An arginine projected from a helix of the target, an HNH endonuclease from Holdemanella, with a tyrosine and an isoleucine beside it. This patch offered both a positive charge and a nonpolar surface to the binder, a nanobody of 119 residues. All structures and outcomes described here were computed, with the modelled interface as the basis for comparison, and none was measured.

Target sequence: MYKSKRSQATDIDLKTRKLVKERDQMCIFCGSTYRIELAHTILSRNNGGLGCEKNLVCACQRCHRIMDSESPKGKKLREIAIKYLERIYGNIDESEVKYNAKSK

Starting nanobody: QVQLAETGGGLVQPGGARTLSCAASESISSFHFLGWYRQAPGKPRELVAEILGRRYIKYGDSLKGRFTISRDNAANTVNLQMNNLAPEDTALYYCNAMRFRLDGEYDYWGQGTQVTVSS

Folding the sequences together gives this model.
């Protein structure tokens, strides 16, 4: 199947999926292990967010939907996820997780 | 209510070793971060070691690789192996467990276990 260079960079490959699932082990918001998805966090996929471990958290389907919503609860979940990632990696600059066409 | 209970403290000779253990009242798999902290008299509490999942372990800078944190899922404990202890390691050692939930973050602490290294 063909993917553009941007889609390849913002999609989540199998190696990254295994790393993030091993890191988080469960939905970071509720502890569920059921229907776990990997959520783009610092920068959304639509805004060029890379499918990399510094930009991803495990979230169950329900929490992921809330996180992506424009509700106050969704904003709070995104803030929690960012805090979680920054505790692991330190400060994460948006440029570290953004697709840049010039570099490829 | 999550409870954390530390064991393994006591008096130890310089150069000695000791293993601290932290038993949790809930599965340790439910926490995002599991760690050990310490506080010496007159000093702020400092990180000793912290586990995230299986991949990520963080040690405090002052420890020079002498300490090893591990989890034992079968025993439901978080353990701290301390080697080559010195008087500077004398402190109250605290177990810490932390997790996020939909409404925020939850941070749990044990009461601490004293490690005293004779001078």
């Amino acid at each position: 199947m063909y993917k553009s260079k941007r889609s390849q960079a913002t999609d989540i490959d199998l190696k990254t999926r295994k790393l993030v699932k091993e890191r988080d082990q469960m939905c970071i918001f509720c502890g569920s292990t059921y229907r776990i998805e990997l959520a783009h966090t610092i920068l959304s996929r639509n805004n060029g967010g890379l499918g990399c471990e510094k930009n991803l958290v495990c979230a169950c389907q329900r929490c992921h939907r809330i996180m992506d919503s424009e509700s106050p609860k969704g904003k709070k979940l995104r803030e929690i996820a960012i805090k979680y990632l920054e505790r692991i990696y330190g400060n994460i600059d948006e440029s570290e997780v953004k697709y840049n066409a010039k570099s490829k | 209510q999550v409870q954390l209970a530390e064991t393994g403290g006591g008096l130890v000779q310089p150069g000695g070793a000791r293993t601290l253990s932290c038993a949790a009242s809930e599965s340790i798999s439910s926490f995002h971060f599991l760690g050990w902290y310490r506080q010496a008299p007159g000093k702020p509490r400092e990180l000793v070691a912290e586990i995230l999942g299986r991949r990520y372990i963080k040690y405090g800078d002052s420890l020079k690789g002498r300490f090893t944190i591990s989890r034992d899922n079968a025993a439901n404990t978080v353990n701290l192996q301390m080697n080559n202890l010195a008087p500077e390691d004398t402190a109250l050692y605290y177990c810490n467990a932390m997790r996020f939930r939909l409404d925020g973050e939850y941070d749990y602490w044990g009461q601490g276990t004293q490690v005293t290294v004779s001078s």

Numbering is sequential along each chain rather than by an antibody scheme. The arginine, target R87, formed a salt bridge with binder E50, while binder F33 lay across target Y84, R87 and I88. CDR2 extended toward target R23, and CDR3 followed the helix from K76 to Y84. Each variant altered the nanobody and was compared with the reference, the best design up to that point.

R55->T, in CDR2, was predicted to be beneficial and became the reference. The arginine had lain against target L19 and E22, whereas threonine kept only E22. Next door, binder R54 gained a backbone hydrogen bond with target R23 and a contact with Q25. The shorter side chain may have let the loop settle closer.

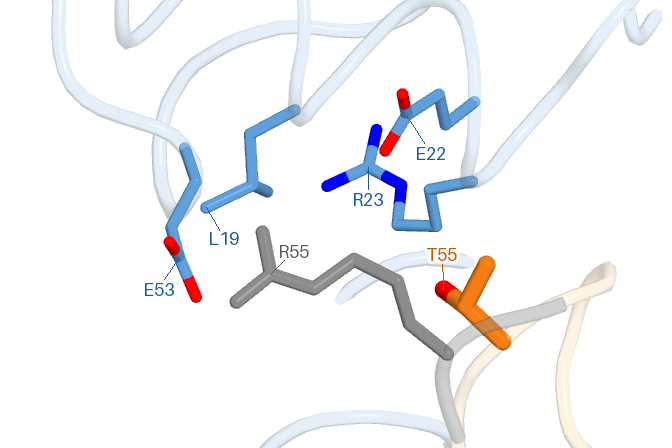
R55->T near target L19, E22, R23 and E53, with the old side chain in gray, the new one in orange and target residues in blue. Here and below, any dashes link polar atoms that lie close in one sampled model; the discussion ignores those that don't recur across predictions.

F33->A, in CDR1, was predicted to be strongly deleterious. The ring had covered target Y84, R87 and I88, but the methyl group hardly reached R87. Binder Y56 also lost its hydrogen bonds to target E53 and Y89. New contacts from binder M98 and E105 to R87 apparently could not replace the aromatic surface.

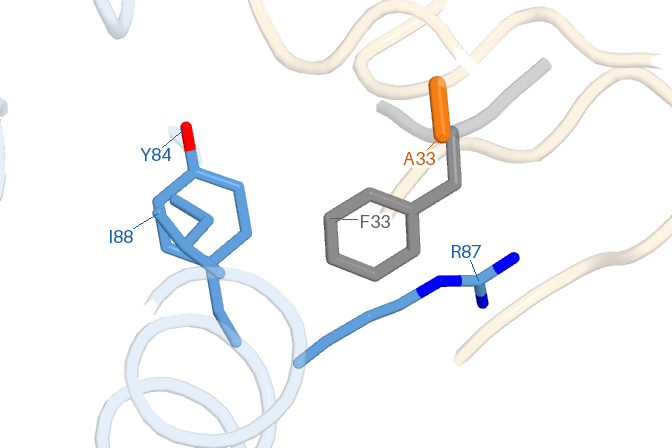
F33->A with target Y84, R87 and I88.

Together, L52->F in CDR2 and D103->G in CDR3 were predicted to be neutral, and the reference stayed. Leucine had touched target R87 and I88, while phenylalanine met only I88. Glycine gave up a backbone hydrogen bond to target K76. Gains elsewhere, such as binder R101 against target C30, may have offset these losses.

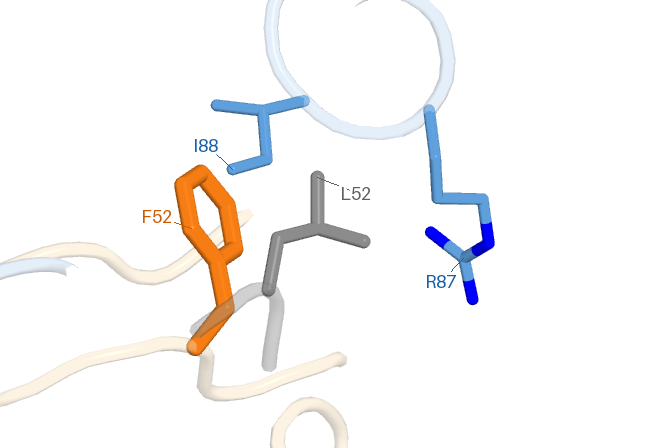
L52->F with target R87 and I88.

For F33->R, the prediction was strongly deleterious. Arginine still lay along target R87, but it abandoned Y84 and I88 and brought like charges together. Binder H32 also lost its hydrogen bond to the backbone of target I28. Repulsion probably compounded the loss of the ring.

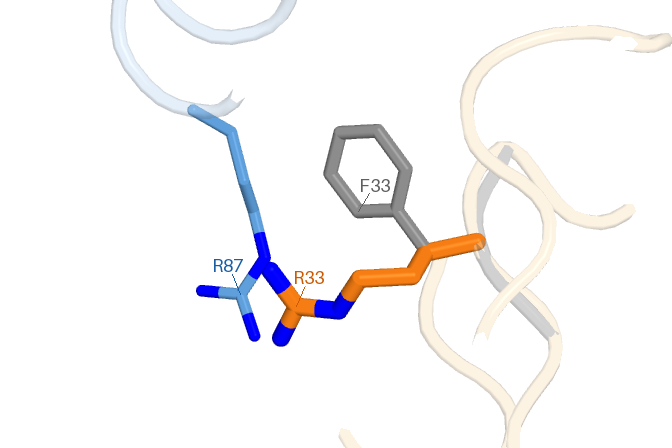
F33->R beside target R87, with the old binder laid onto the new pose.

The pair F33->Y and R54->Y was predicted to be beneficial and was carried forward. Y33 kept an aromatic ring against target Y84 and R87, though no longer against I88. In CDR2, Y54 preserved the arginine's backbone hydrogen bond with target R23 and its contact with Q25. These similar contacts did not explain the gain, and neither change could be credited alone.

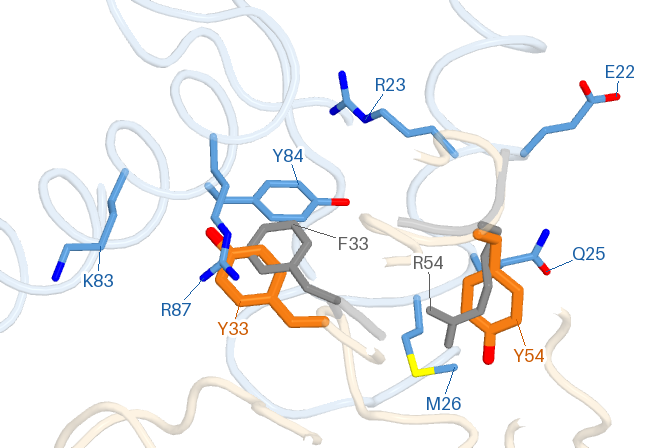
R54->Y and F33->Y with target residues including R23, Q25, Y84 and R87.

Combining E50->A in CDR2 with E105->M in CDR3 was predicted to be strongly deleterious. The glutamates had formed salt bridges with target R87 and K83, respectively. Alanine made no lasting contact, and methionine lay against I80 and K83 without balancing the charge. The pose shifted, and binder Y54 lost its backbone bond with target R23. This basic helix face seemed to favor acidic partners.

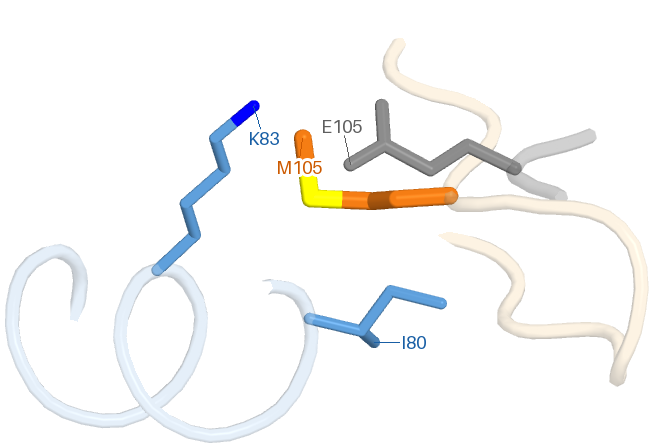
E105->M with target I80 and K83.

A variant carrying H32->Y, F100->E and R101->S was predicted to be strongly deleterious. In the reference, H32 of CDR1 had rested on target I28 and Y84, and F100 of CDR3 on I80 and Y84, while R101 only grazed the surface. The variant could not be placed reliably. A carboxylate facing nonpolar side chains was a plausible cause, although the changes were not separated.

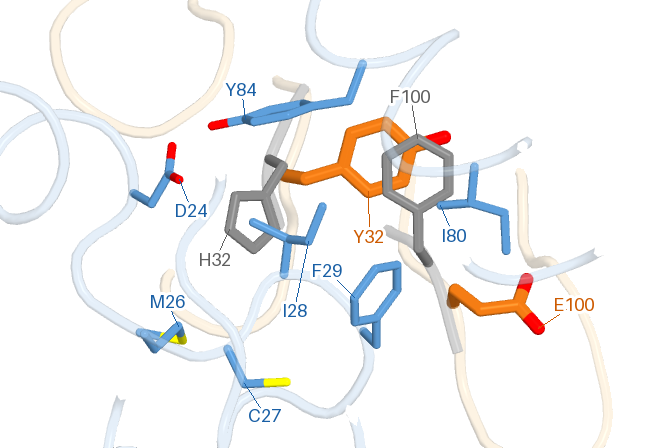
F100->E and H32->Y near target I28, I80 and Y84, with the variant laid onto the earlier design's pose.

T55->I was predicted to be neutral and was not retained. Isoleucine kept the threonine's contacts with target E22 and R23 and added L19, while binder Y56 lost a hydrogen bond to target Y89. Either branched side chain seemed to fit, suggesting that the threonine hydroxyl was dispensable.

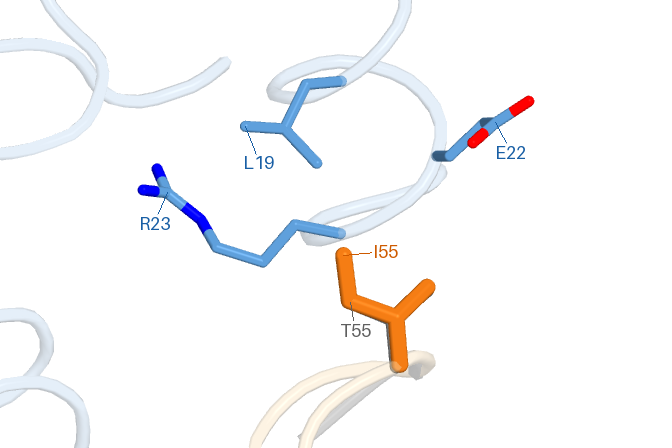
T55->I with target L19, E22 and R23.

S29->Y in CDR1, with L102->I and G104->D in CDR3, was predicted to be strongly deleterious. Where serine had only brushed target M26, tyrosine lay against it and hydrogen-bonded to Q25. Isoleucine exchanged the leucine's contact with target L77 for K73 and a backbone bond with target F29. Aspartate, like glycine, scarcely met target K76. Losing L77 may have mattered, but the contacts gave no clear explanation.

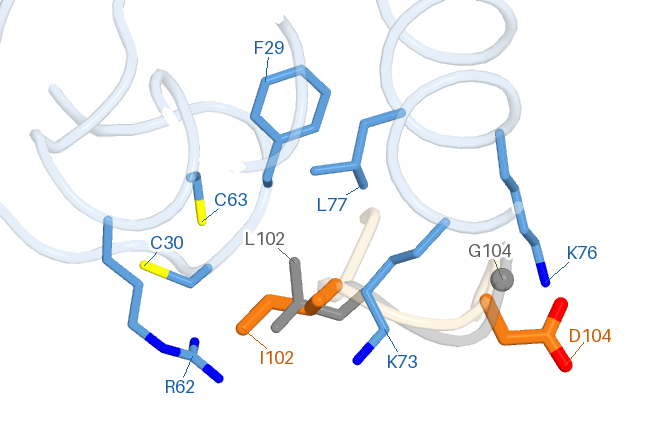
L102->I and G104->D with target residues including F29, K73, K76 and L77.

On its own, R101->L was predicted to be strongly deleterious. The arginine had only skirted target F29, C30, G31 and I80, and leucine made just a glancing contact with K76. However, binder F100 lost target Y84 and binder H32 lost target I28. The arginine may therefore have helped position its neighbors despite making little contact itself.

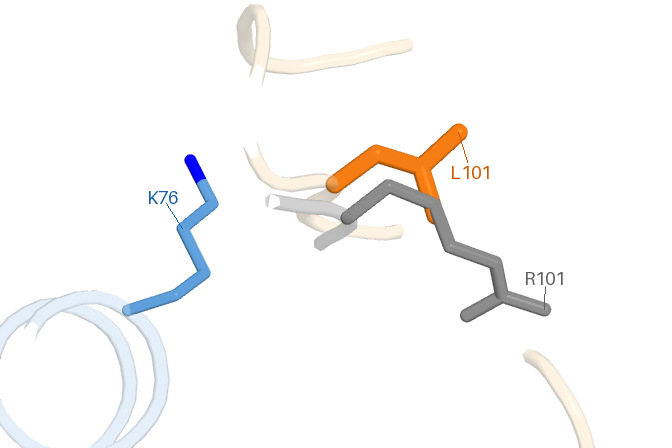
R101->L near target K76, with the old binder laid onto the new pose.

G53->Y in CDR2 and L102->R were jointly predicted to be strongly deleterious. The glycine had sat at the edge of target R23 and Y84, and the leucine against L77. No trustworthy pose emerged for the variant. A ring might have crowded the CDR2 turn, or arginine might have been repelled by target K73 and K76.

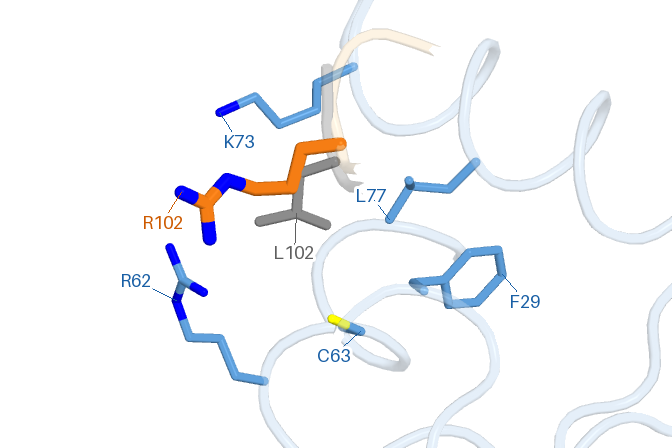
L102->R near target F29, R62, C63, K73 and L77, with the variant laid onto the earlier design's pose.

The change T55->G was predicted to be strongly deleterious. Threonine had rested on target E22 and R23, whereas glycine only skimmed R23, D24 and Q25. The pose shifted, binder Y54 lost its backbone bond with R23, and binder H32 left target I28 and Y84. Shortening the original arginine had helped, but some side chain seemed necessary to hold the loop in register.

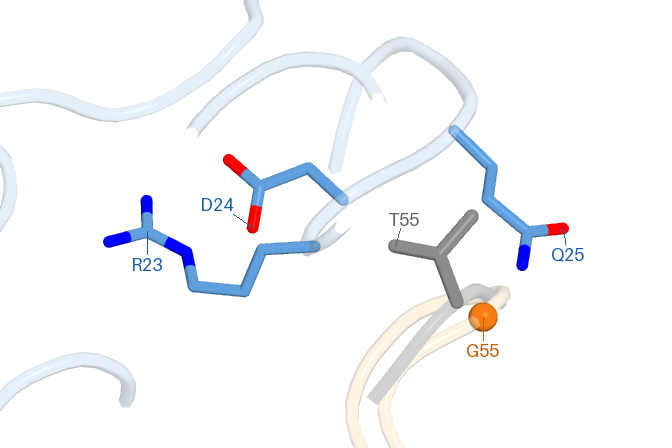
T55->G near target R23, D24 and Q25, with the old binder laid onto the new pose.

Y54->K was predicted to be beneficial, giving a new reference. Lysine kept the backbone bond with target R23 and the contact with Q25, and it also lay along R23. Binder F100 additionally reached target K83. The flexible chain may have followed this surface better than a ring, with its charge suited to the nearby target E22 and D24, although no salt bridge appeared.

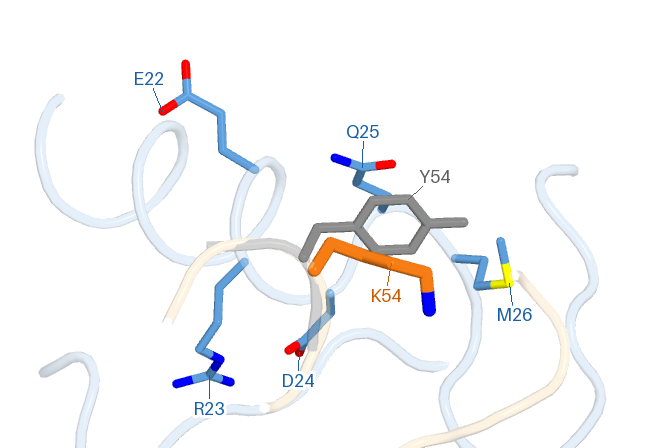
Y54->K with target E22, R23, D24, Q25 and M26.

S29->L, H32->N and Y56->K together were predicted to be beneficial, and all were kept. L29 remained peripheral, near target Q25 and M26. N32 lost the histidine's packing on target I28 but kept the hydrogen bond to its backbone and the contact with Y84. In CDR2, K56 lay against target R23, I88 and Y89 as tyrosine had, while turning a hydrogen bond with target E53 into a salt bridge. Binder K54 also gained a bond to the backbone of target D24. The new charge pair was a plausible contributor, but it was not tested alone.

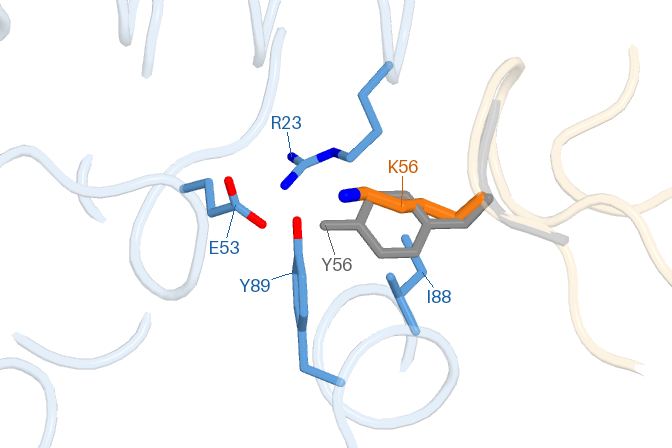
Y56->K with target R23, E53, I88 and Y89.

E105->Y was predicted to be deleterious. The glutamate's salt bridge with target K83 disappeared, and tyrosine made only marginal contact with R87. With the other contacts essentially intact, this variant pointed more directly to the value of that charge pair.

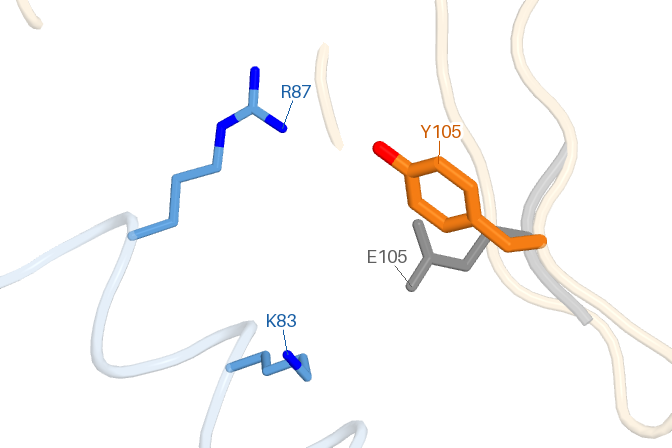
E105->Y with target K83 and R87.

For L52->S, T55->E and G104->Y in combination, the prediction was strongly deleterious. L52 had covered target R87 and I88, and T55 had rested on R23, while G104 had no stable partner. The variant's placement was too uncertain to assign contacts. Serine would remove nonpolar surface and glutamate would approach target E22, so either might have contributed, as might the added bulk in CDR3.

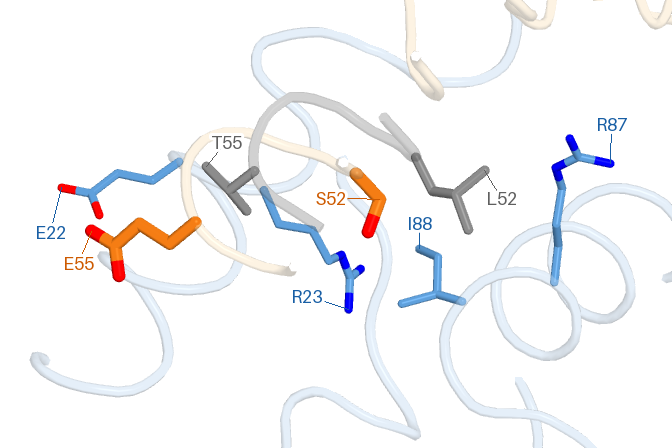
L52->S and T55->E with target E22, R23, R87 and I88.

K54->G was predicted to be strongly deleterious. The backbone bond with target R23 survived, but the packing against R23 and Q25 and the bond to the D24 backbone were lost. Arginine, tyrosine and lysine had all reached Q25, so this position appeared to need a substantial side chain as well as its backbone.

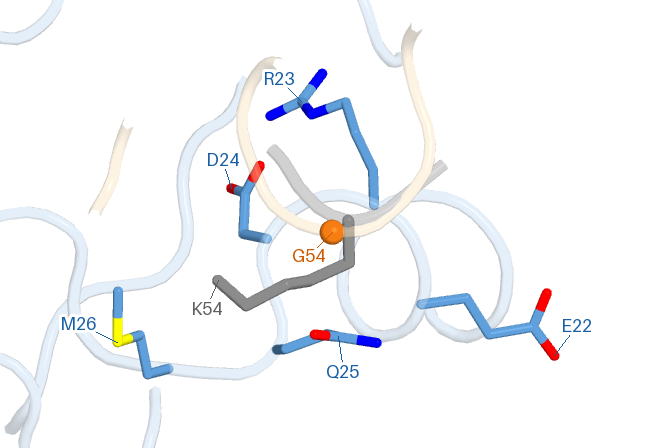
K54->G with target E22, R23, D24, Q25 and M26.

In CDR1, F31->W was predicted to be strongly deleterious. Phenylalanine had hardly met target M26, and tryptophan found no consistent partner. Binder K54 and T55 lost their packing against target R23, and binder R101 left target C30. The larger ring may have disturbed the neighboring loops indirectly.

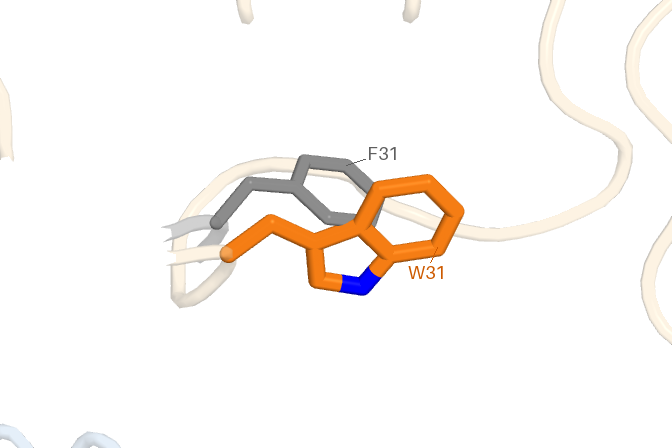
F31->W, with no target residue close enough to be drawn.

N32->L, with L52->I and K58->Y in CDR2, was predicted to be strongly deleterious. Leucine touched target I28 and Y84 but could not reproduce the asparagine's hydrogen bond to the I28 backbone. Isoleucine kept the contacts with target R87 and I88. Lysine had bonded to the backbone of both those residues, whereas tyrosine bonded only to I88 and lay against it. The salt bridge from binder K56 to target E53 also vanished. The added packing apparently did not repay the lost polar contacts.

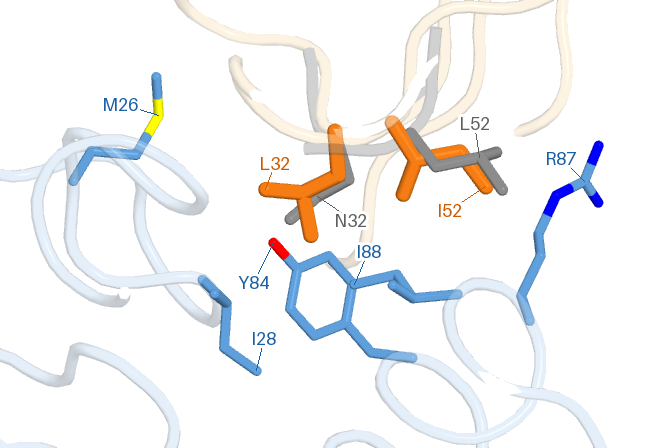
N32->L and L52->I with target M26, I28, Y84, R87 and I88.

The best design overall carried S29->L, H32->N, F33->Y, R54->K, R55->T and Y56->K. It was predicted to be far better than the starting nanobody, with a confidently modelled interface.

Final nanobody: QVQLAETGGGLVQPGGARTLSCAASESILSFNYLGWYRQAPGKPRELVAEILGKTKIKYGDSLKGRFTISRDNAANTVNLQMNNLAPEDTALYYCNAMRFRLDGEYDYWGQGTQVTVSS

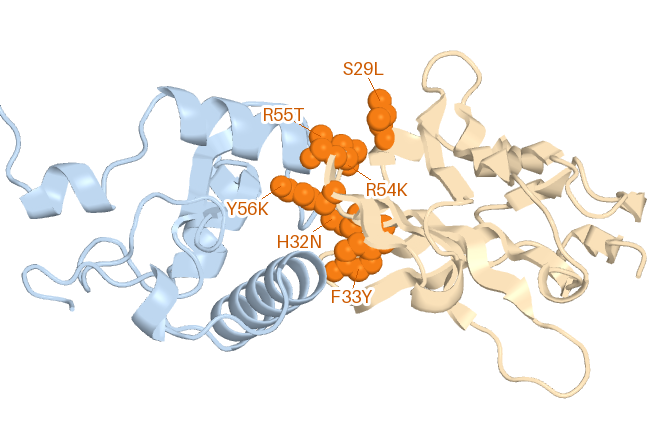
The final complex, with the target in pale blue, the binder in pale orange and side chains that differ from the start as orange spheres.

The predictions favored a binder that covered the target's I80, Y84, R87 and I88 with an aromatic ring at position 33, supported by F100 and L52. Around this core, binder E50 and E105 paired with target R87 and K83, and binder K56 with target E53. The preferred CDR2 had lysine at 54 along target R23 to Q25 and a compact, branched residue at 55. Hydrogen-bond donors at binder positions 32 and 58 met the target backbone at I28 and at R87 and I88, while binder L102 rested on target L77.

Among single changes, the predictions disfavored alanine or arginine at 33, glycine at 54 or 55, and replacing the acid at 105 with tyrosine. They also favored keeping binder F31 and R101, whose slight contacts understated their apparent roles. The preferences at 32, 50, 52, 56, 58, 100 and 102 were less certain, because those positions were only changed in combination.